Side-chain requirements of an antibody Fv directed at a sigma-70 region 4 domain-containing protein

The surface covered by the binder was a largely helical stretch near the target's N-terminus, mixing hydrophobic and charged side chains, together with the end of a later helix. The target was an RNA polymerase sigma-70 region 4 domain-containing protein from the Terrabacteria group, possibly a single domain of it. All structures and binding effects described here, however plausible, were computed and not measured.

Target sequence: MDVTRKRARAWLRMCSRIELDRAMEEARLTEQQREVIELMFTRGLSVVAIKLRCNMDESTVKRILARSYDKIYNVIM

Starting Fv: VH: QVHLVQSGAEVKKPGASVKVSCKASGYTFTELAIHWVRQAPGQRLEWMGWIVLDVGLTRYSQKFQDRVTITRDTSASTAYMELSSLRSEDTAVYYCALRDYGYGDYYFGIWGQGTMVTVSS VL: DIVMTQSPDSLAVSLGERATINCKSSQNLFDSSIQKNYLAWYQQKPGQPPKLLFYWASTRASGVPDRFSGSGSGTDFTLTISSLQAEDVAVYYCHQPYGAPITFGGGTKVEIK

Backbone model:
């Protein structure tokens, strides 16, 4: 995973809930992107757990995360 | 098991700076984030900022952002907090802390032993 | 900033009796999308760092005795020690990570009567 995505992930792990909501709105995350981000970063679900909960392929979850990280990076930098 | 070990107590004069270290040991996870929290005698805990050791990303409390600098040495798994232009009101115990290693956890499960910084003329 | 107000400032309780500590936040800490309250409780003994007791208001941290319980929602939260023991003498703090900056309550000192 490249450095910009690593920094976005680190920020998502460390931000307050209010900061998270603002960043997701400013980044224009889709409803699906928002759901996956919330499941991972506020509920602590793994990629495998999100896959099972949302009935999708593991590769699909990872792609949603990667796209979400790209969008978040653009608004936190 | 993860442990946070801080540098020893310091006595400083007003106007000086202090740099406190916090070494994380017993863990190799590169995405460690170290928070700094202080507590003046008899007072509440006060959050100062955090750093992610891996990528060097920082955030500072607005109250301290003009005087605090948080840095790291990734090879030593160590974070540093430097507070400048010290005043007597900065007399406190300075803690480093980690969140517990659960997802979605915003809470501090692991704390350093604390570093007493005394600012007196 | 989200202000966390604890009451009482100090509390003296006989061994084996109930201790009740209250915490009030200046903002609603309940998130309806995840059905959780952004609140934690810490115990701090003299010369020691804080120890996490509860997170999500009512979820017990590992190793915390059953006599402790956390409850409440929204802006009003309670930490209860059902039968006070000698090792429970400490200062107790509530904490919110919901907004930046993260903030702590002023503390409640619990003593044996």
């Amino acid at each position: 995973m490249d450095v910009t995505r690593k920094r976005a992930r680190a920020w998502l792990r460390m931000c307050s809930r209010i900061e998270l909501d603002r960043a997701m709105e400013e980044a224009r995350l889709t409803e699906q992107q928002r759901e996956v981000i919330e499941l991972m970063f506020t509920r602590g679900l793994s990629v495998v757990a999100i896959k099972l909960r949302c009935n999708m392929d593991e590769s699909t979850v990872k792609r949603i995360l990667a796209r979400s990280y790209d969008k978040i990076y653009n608004v936190i930098m | 098991q993860v442990h946070l070990v801080q540098s020893g107590a310091e006595v400083k004069k007003p106007g000086a700076s202090v740099k406190v270290s916090c070494k994380a040991s017993g863990y190799t996870f590169t995405e460690l984030a170290i928070h700094w929290v202080r507590q003046a005698p008899g007072q509440r805990l006060e959050w100062m900022g955090w750093i992610v050791l891996d990528v060097g990303l920082t955030r500072y409390s607005q109250k301290f952002q003009d005087r605090v600098t948080i840095t790291r040495d990734t090879s030593a798994s160590t974070a540093y907090m430097e507070l400048s232009s010290l005043r007597s009101e900065d007399t406190a115990v300075y803690y480093c802390a980690l969140r517990d290693y659960g997802y979605g956890d915003y809470y501090f499960g692991i704390w350093g032993q604390g570093t007493m910084v005394t600012v007196s003329s | 900033d989200i202000v966390m107000t604890q009451s009482p400032d100090s509390l003296a309780v006989s061994l084996g009796e109930r201790a009740t500590i209250n915490c009030k936040s200046s903002q609603n800490l309940f998130d309806s999308s995840i059905q959780k309250n952004y609140l934690a409780w810490y115990q701090q003994k003299p010369g020691q760092p804080p120890k996490l007791l509860f997170y999500w208001a009512s979820t017990r941290a590992s190793g915390v005795p059953d006599r402790f319980s956390g409850s409440g929602s929204g802006t009003d939260f309670t930490l209860t020690i059902s039968s006070l023991q000698a090792e429970d003498v400490a200062v107790y703090y509530c904490h919110q990570p919901y907004g930046a900056p993260i903030t702590f309550g002023g503390g409640t000192k619990v003593e044996i009567k």

Residues were numbered sequentially along each chain, not by an antibody scheme. Initially, the heavy chain covered target R7 to M14, while the light chain met target R17 to E19 and R43. Each candidate was compared with the parent sequence, meaning the best design up to that point.

The first candidate carried heavy-chain V55A, at a CDR-H2 valine that lay against target R7 and formed a backbone hydrogen bond with it. Relative to the parent sequence, the swap was predicted to strongly disfavor complex formation, and it was dropped. No reliable pose emerged. Alanine retains the backbone groups, so the loss probably came from removing the branched side chain that rested on the arginine.

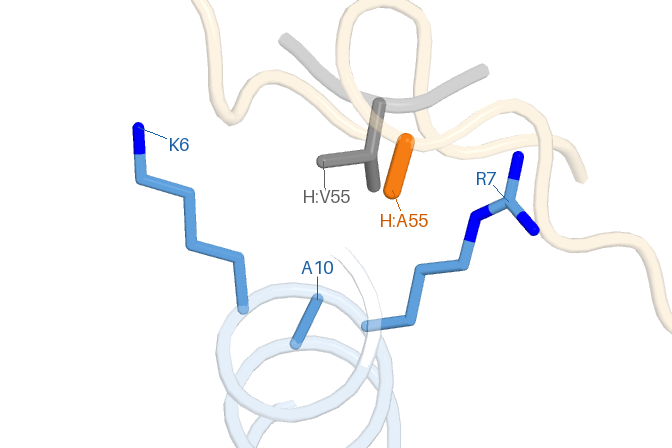
Heavy-chain V55A beside target K6, R7 and A10, with the old side chain in gray, the new one in orange and target residues in blue. Dashes in these pictures mark polar contacts in a single prediction; the discussion ignores those that don't recur across predictions.

Heavy-chain L57W, in the same loop, replaced a leucine that contacted target A10 and W11. Following this swap, the target was expected to be bound far worse, and leucine stayed. The complex could not be modelled with confidence, though a rigid indole may simply have been too large for the space.

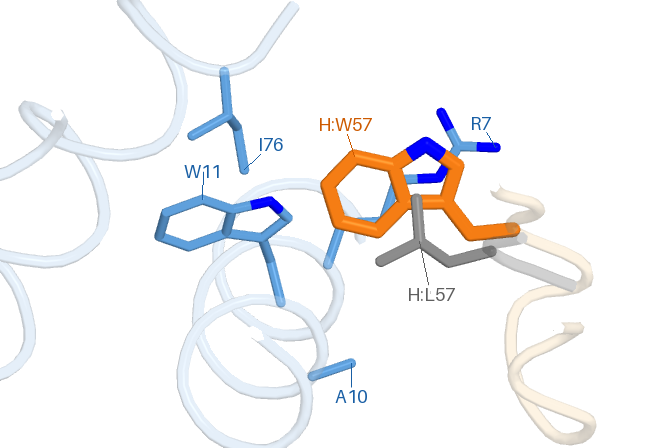
Heavy-chain L57W with target R7, A10, W11 and I76.

Heavy-chain G104P altered a CDR-H3 glycine that had no stable contact with the target. The computed outcome was essentially flat for binding, and the swap was not retained. Proline made no lasting contact either. Heavy-chain D105 came to lie on target M14, while heavy-chain R99 lost its hold on target R13 and M14, so the rearrangements may have offset one another.

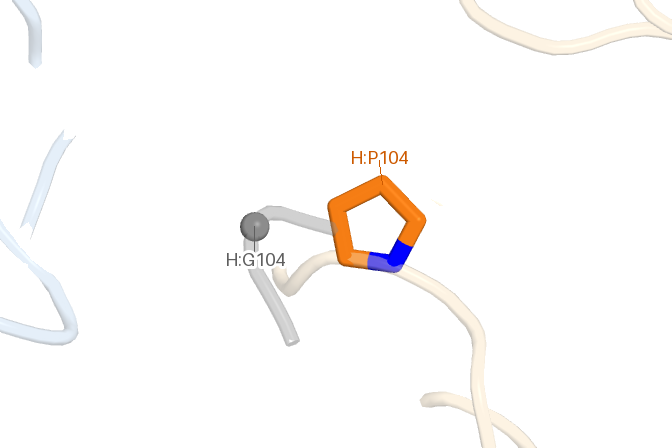
Heavy-chain G104P, with the old binder laid onto the new pose and no target residue near enough to draw.

The next candidate combined heavy-chain A33T and R99Q. Both original residues touched target M14, and the arginine also hydrogen-bonded to the backbone of target R13, close to that residue's positive charge. Together the swaps greatly weakened predicted binding and were discarded. No dependable pose was obtained. Disturbed packing around the methionine was a possible cause, but neither swap could be blamed individually.

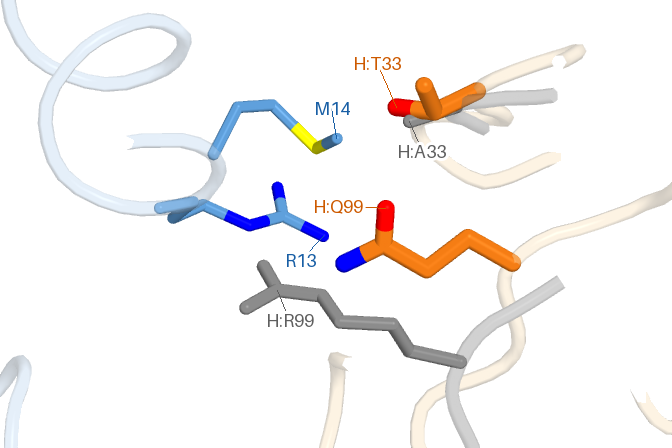
Heavy-chain R99Q and A33T with target R13 and M14.

Light-chain S33G removed a CDR-L1 serine that only grazed target R17 and E38. Carrying it, the binder was about unchanged in predicted binding, and serine was kept. The glycine formed a backbone hydrogen bond to target R43, apparently worth little at this edge of the interface.

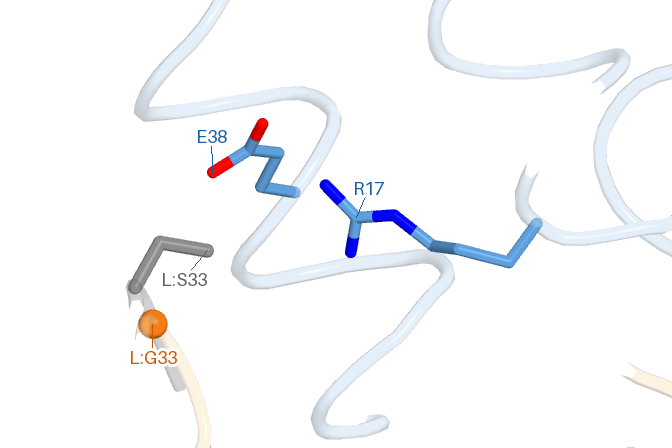
Light-chain S33G with target R17 and E38.

Heavy-chain R99H changed only the CDR-H3 arginine that lay on target M14 and bonded to the backbone of target R13. Relative to the parent sequence, it was predicted to favor complex formation, and this candidate became the new parent. Histidine gave up the hydrogen bond but stayed on the methionine. Heavy-chain Y101 and Y103 now packed against target R13, with Y103 also hydrogen-bonding to it. A mostly neutral ring plausibly relieved repulsion between the arginines while preserving packing. Glutamine had also removed the charge, but its pairing with A33T prevented a clean comparison.

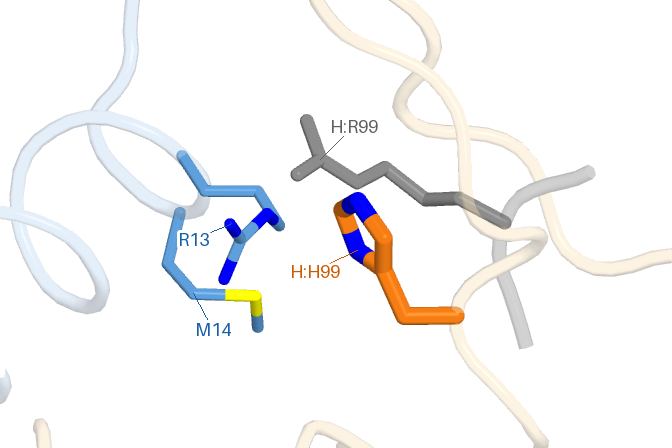
Heavy-chain R99H with target R13 and M14.

Heavy-chain T30D and light-chain I34R were then introduced together. The threonine had no persistent target contact, whereas the isoleucine rested on target T42 and R43. With both swaps, the target was expected to be bound better, and both entered the parent sequence. The aspartate made no steady contact. The arginine formed salt bridges with target D21 and E38 and packed on target R17 and T42, despite sharing the charge of R17. Heavy-chain Y106 gained contact with target C15, heavy-chain Y103 lost its contacts with target R13 and M40, and light-chain D31 now sat near the like charge of target D21. The salt bridges offered the likeliest explanation, although neither swap was tested alone.

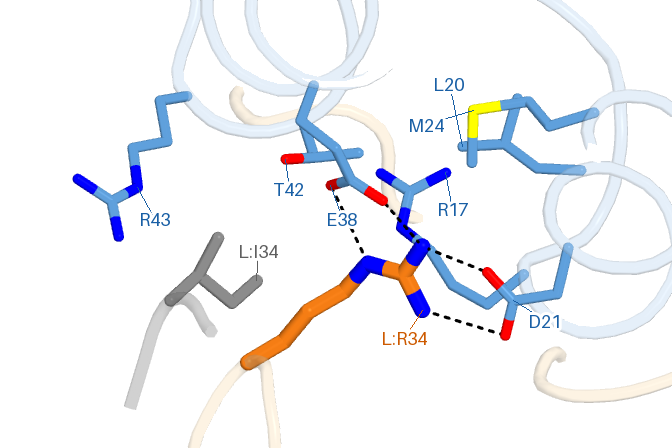
Light-chain I34R with target R17, L20, D21, M24, E38, T42 and R43.

Heavy-chain Y106N replaced the CDR-H3 tyrosine lying against target C15 and S16. The computed outcome was positive for binding, and the swap was carried forward. Asparagine exchanged that packing for a hydrogen bond to the backbone of target M14. Where the target's helix gave way to a loop, a small amide able to reach the main chain seemed to suit the surface better than a bulky ring.

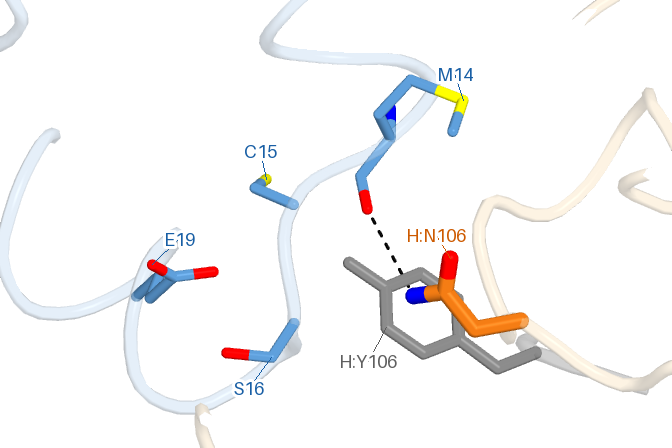
Heavy-chain Y106N with target M14, C15, S16 and E19.

Another candidate paired heavy-chain V52A with light-chain Y98A. The valine had touched target A10 and M14, while the CDR-L3 tyrosine had packed on target R17 and I18 and joined them through backbone-to-backbone hydrogen bonding. The pair sharply weakened predicted binding and was set aside. Heavy-chain A52 had no stable contact, and light-chain A98 only brushed target S16 and R17. The pose shifted, separating heavy-chain H35 from target M14 and heavy-chain L57 from target A10. New contacts, including a hydrogen bond from heavy-chain R59 to the backbone of target I76, evidently did not compensate. Lost packing was the probable cause, but it could not be apportioned between the swaps.

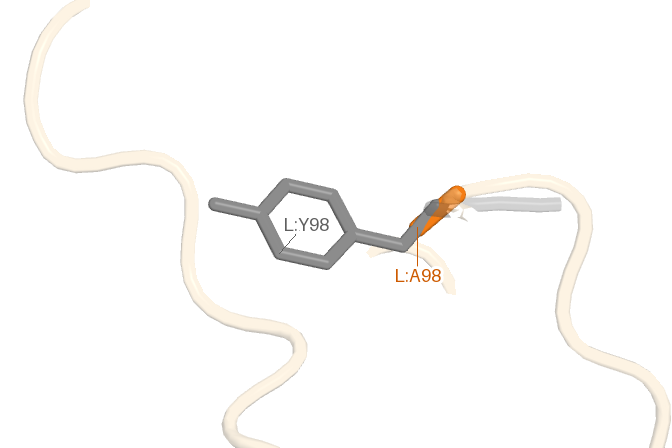
Light-chain Y98A, with the old binder laid onto the new pose and no target residue near enough to draw.

Light-chain Y98L addressed the same tyrosine over target R17 and I18, this time alone. Carrying leucine, the binder was roughly unchanged in predicted binding, so tyrosine remained. Leucine preserved the backbone hydrogen bonding and the packing on target I18, though not the packing on target R17. The aromatic ring thus appeared dispensable, provided a sizeable hydrophobic side chain took its place.

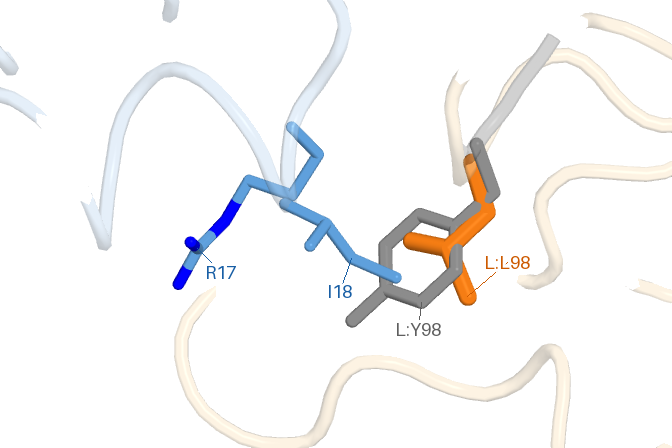
Light-chain Y98L with target R17 and I18.

Light-chain G99R changed the adjacent glycine, which made only marginal contact with target S16 and I18. Relative to the parent sequence, the swap was computed to disfavor complex formation heavily, and it was not adopted. The arginine packed on target I18 but approached target R22. Charge repulsion, perhaps with the loss of glycine's backbone freedom, could have outweighed the added contact.

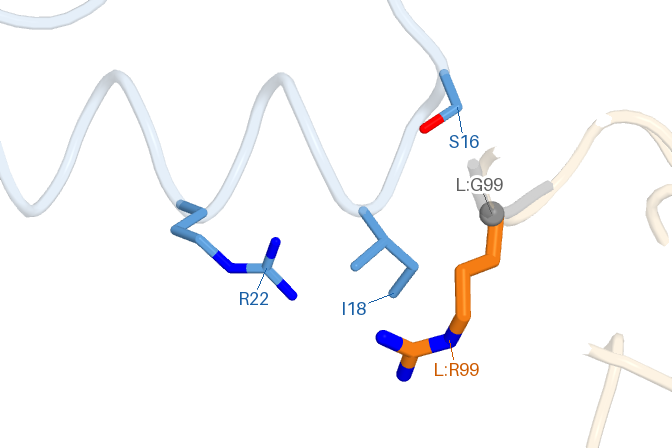
Light-chain G99R with target S16, I18 and R22.

Heavy-chain G104D returned to the CDR-H3 glycine, which by then lightly touched target R17. Following the swap, the target was expected to be bound much worse, and glycine was retained. Aspartate found no steady partner, and the contacts did not explain the loss. Since proline had been tolerated in an earlier parent, a strict need for glycine seemed less likely than a cost of the added charge.

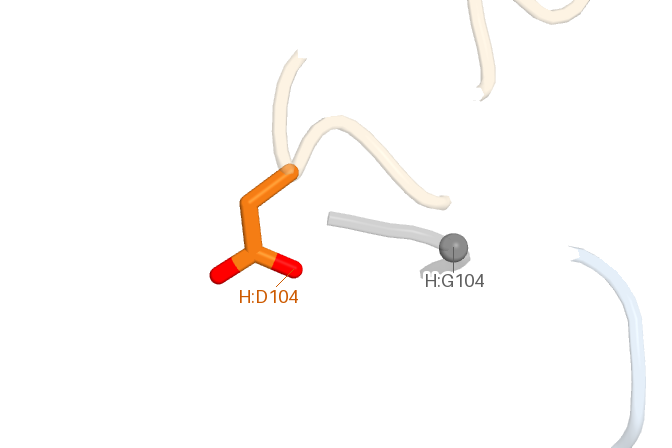
Heavy-chain G104D, with the old binder laid onto the new pose and no target residue near enough to draw.

Light-chain D31W replaced a CDR-L1 aspartate that had originally formed a salt bridge with target R17 but now lay near the like-charged target D21. The computed outcome was strongly negative for binding, and the parent sequence stood. Tryptophan packed on target S16, R17, L20 and T42, yet the pose moved, and heavy-chain H35 and L57 again lost target M14 and A10, respectively. The large ring may have won its local contacts by displacing the heavy chain.

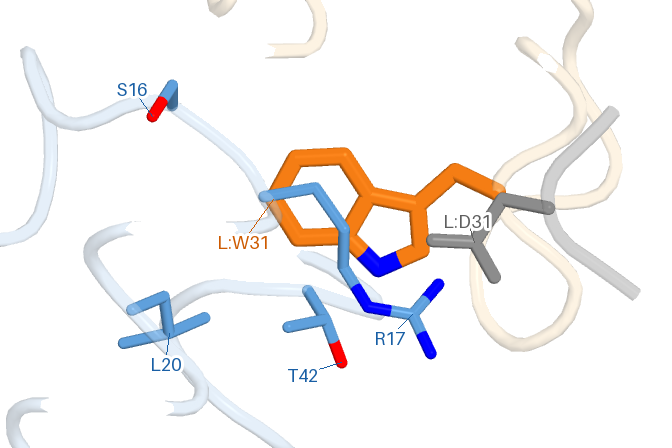
Light-chain D31W with target S16, R17, L20 and T42, the old binder laid onto the new pose.

Light-chain Q27N and D31R together altered a glutamine that skimmed target I18 and the same aspartate near target D21. These swaps greatly weakened modelled binding, and neither was kept. Neither new residue held a target contact, and light-chain R34 lost its packing on target R17 and its salt bridge with target D21. Although the swaps were not separated, this result and the tryptophan both suggested that light-chain position 31 suited a small, perhaps acidic, residue between the nearby arginines.

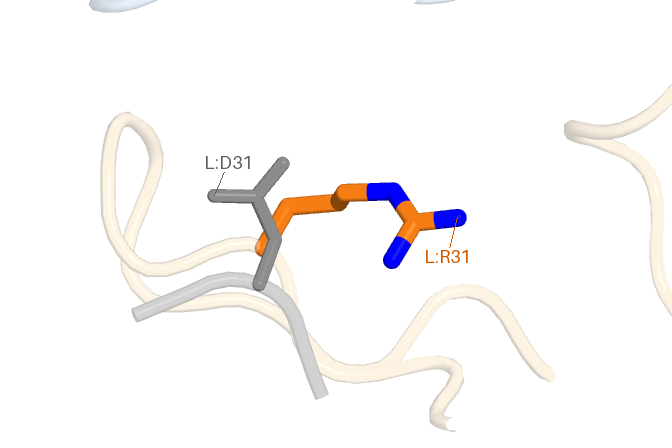
Light-chain D31R, with the old binder laid onto the new pose and no target residue near enough to draw.

Heavy-chain G109D was combined with light-chain P97W. The glycine had no regular target contact, and the proline just reached target S16. Carrying both, the binder was essentially unchanged in predicted binding, and they were not taken forward. Aspartate made no stable contact, while tryptophan only grazed target S16 and R17. Heavy-chain Y103 gained packing on target R13 and M14 as heavy-chain H35 and H99 lost the methionine, suggesting an even exchange.

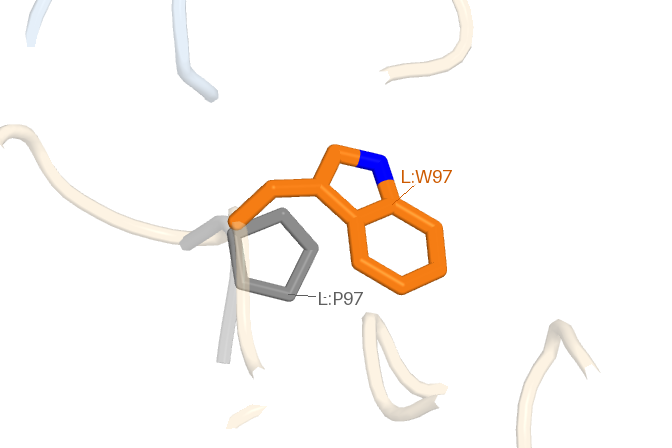
Light-chain P97W, with no target residue near enough to draw.

Heavy-chain D105L removed a CDR-H3 aspartate that formed a salt bridge with target R17. Relative to the parent sequence, it was predicted to leave complex formation about unaffected, and aspartate stayed. Leucine made no lasting contact, but light-chain D31 took over the salt bridge to target R17, and heavy-chain D30 formed one with target R13. These replacements probably absorbed the loss.

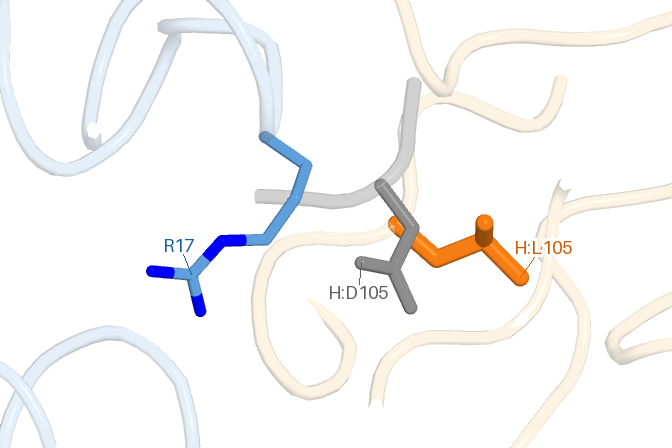
Heavy-chain D105L with target R17.

The best design overall therefore carried heavy-chain T30D, R99H and Y106N with light-chain I34R. Its predicted binding was far better than that of the starting Fv, and its interface was modelled with confidence.

Final Fv: VH: QVHLVQSGAEVKKPGASVKVSCKASGYTFDELAIHWVRQAPGQRLEWMGWIVLDVGLTRYSQKFQDRVTITRDTSASTAYMELSSLRSEDTAVYYCALHDYGYGDNYFGIWGQGTMVTVSS VL: DIVMTQSPDSLAVSLGERATINCKSSQNLFDSSRQKNYLAWYQQKPGQPPKLLFYWASTRASGVPDRFSGSGSGTDFTLTISSLQAEDVAVYYCHQPYGAPITFGGGTKVEIK

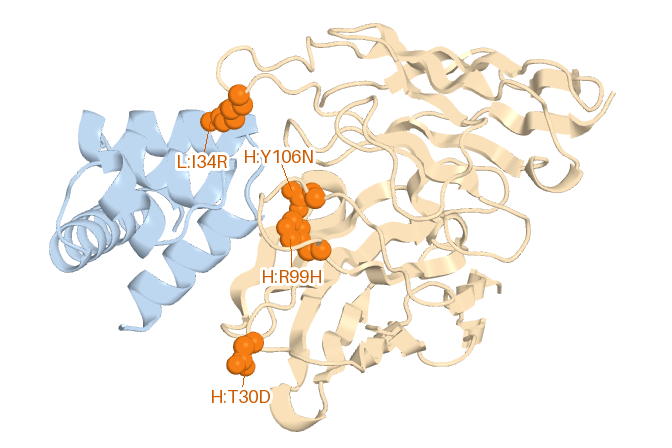
The whole final complex, with the target in pale blue, the binder in pale orange and side chains that differ from the start as orange spheres.

Taken together, the predictions favored a binder that enclosed target M14 with heavy-chain A33, H35, W50, V52 and H99, and covered target R7, A10 and W11 with medium-sized aliphatic side chains at heavy-chain positions 55 and 57. They preferred histidine to arginine at heavy-chain position 99, beside target R13, and a small amide at heavy-chain position 106 to meet the backbone of target M14. On the light chain, they supported tyrosine or leucine at position 98, with backbone pairing to target R17 and I18, and probably arginine at position 34 to reach target D21 and E38. Target R17 appeared well served by an acidic partner from either chain.

The predictions argued against shrinking heavy-chain V55, trimming heavy-chain V52 and light-chain Y98 together, and placing tryptophan at heavy-chain position 57 or light-chain position 31. They also disfavored positive charge near target R22 and an unpartnered acid at heavy-chain position 104. Added contacts offered no predicted advantage when they came at the expense of the packing around target A10 and M14.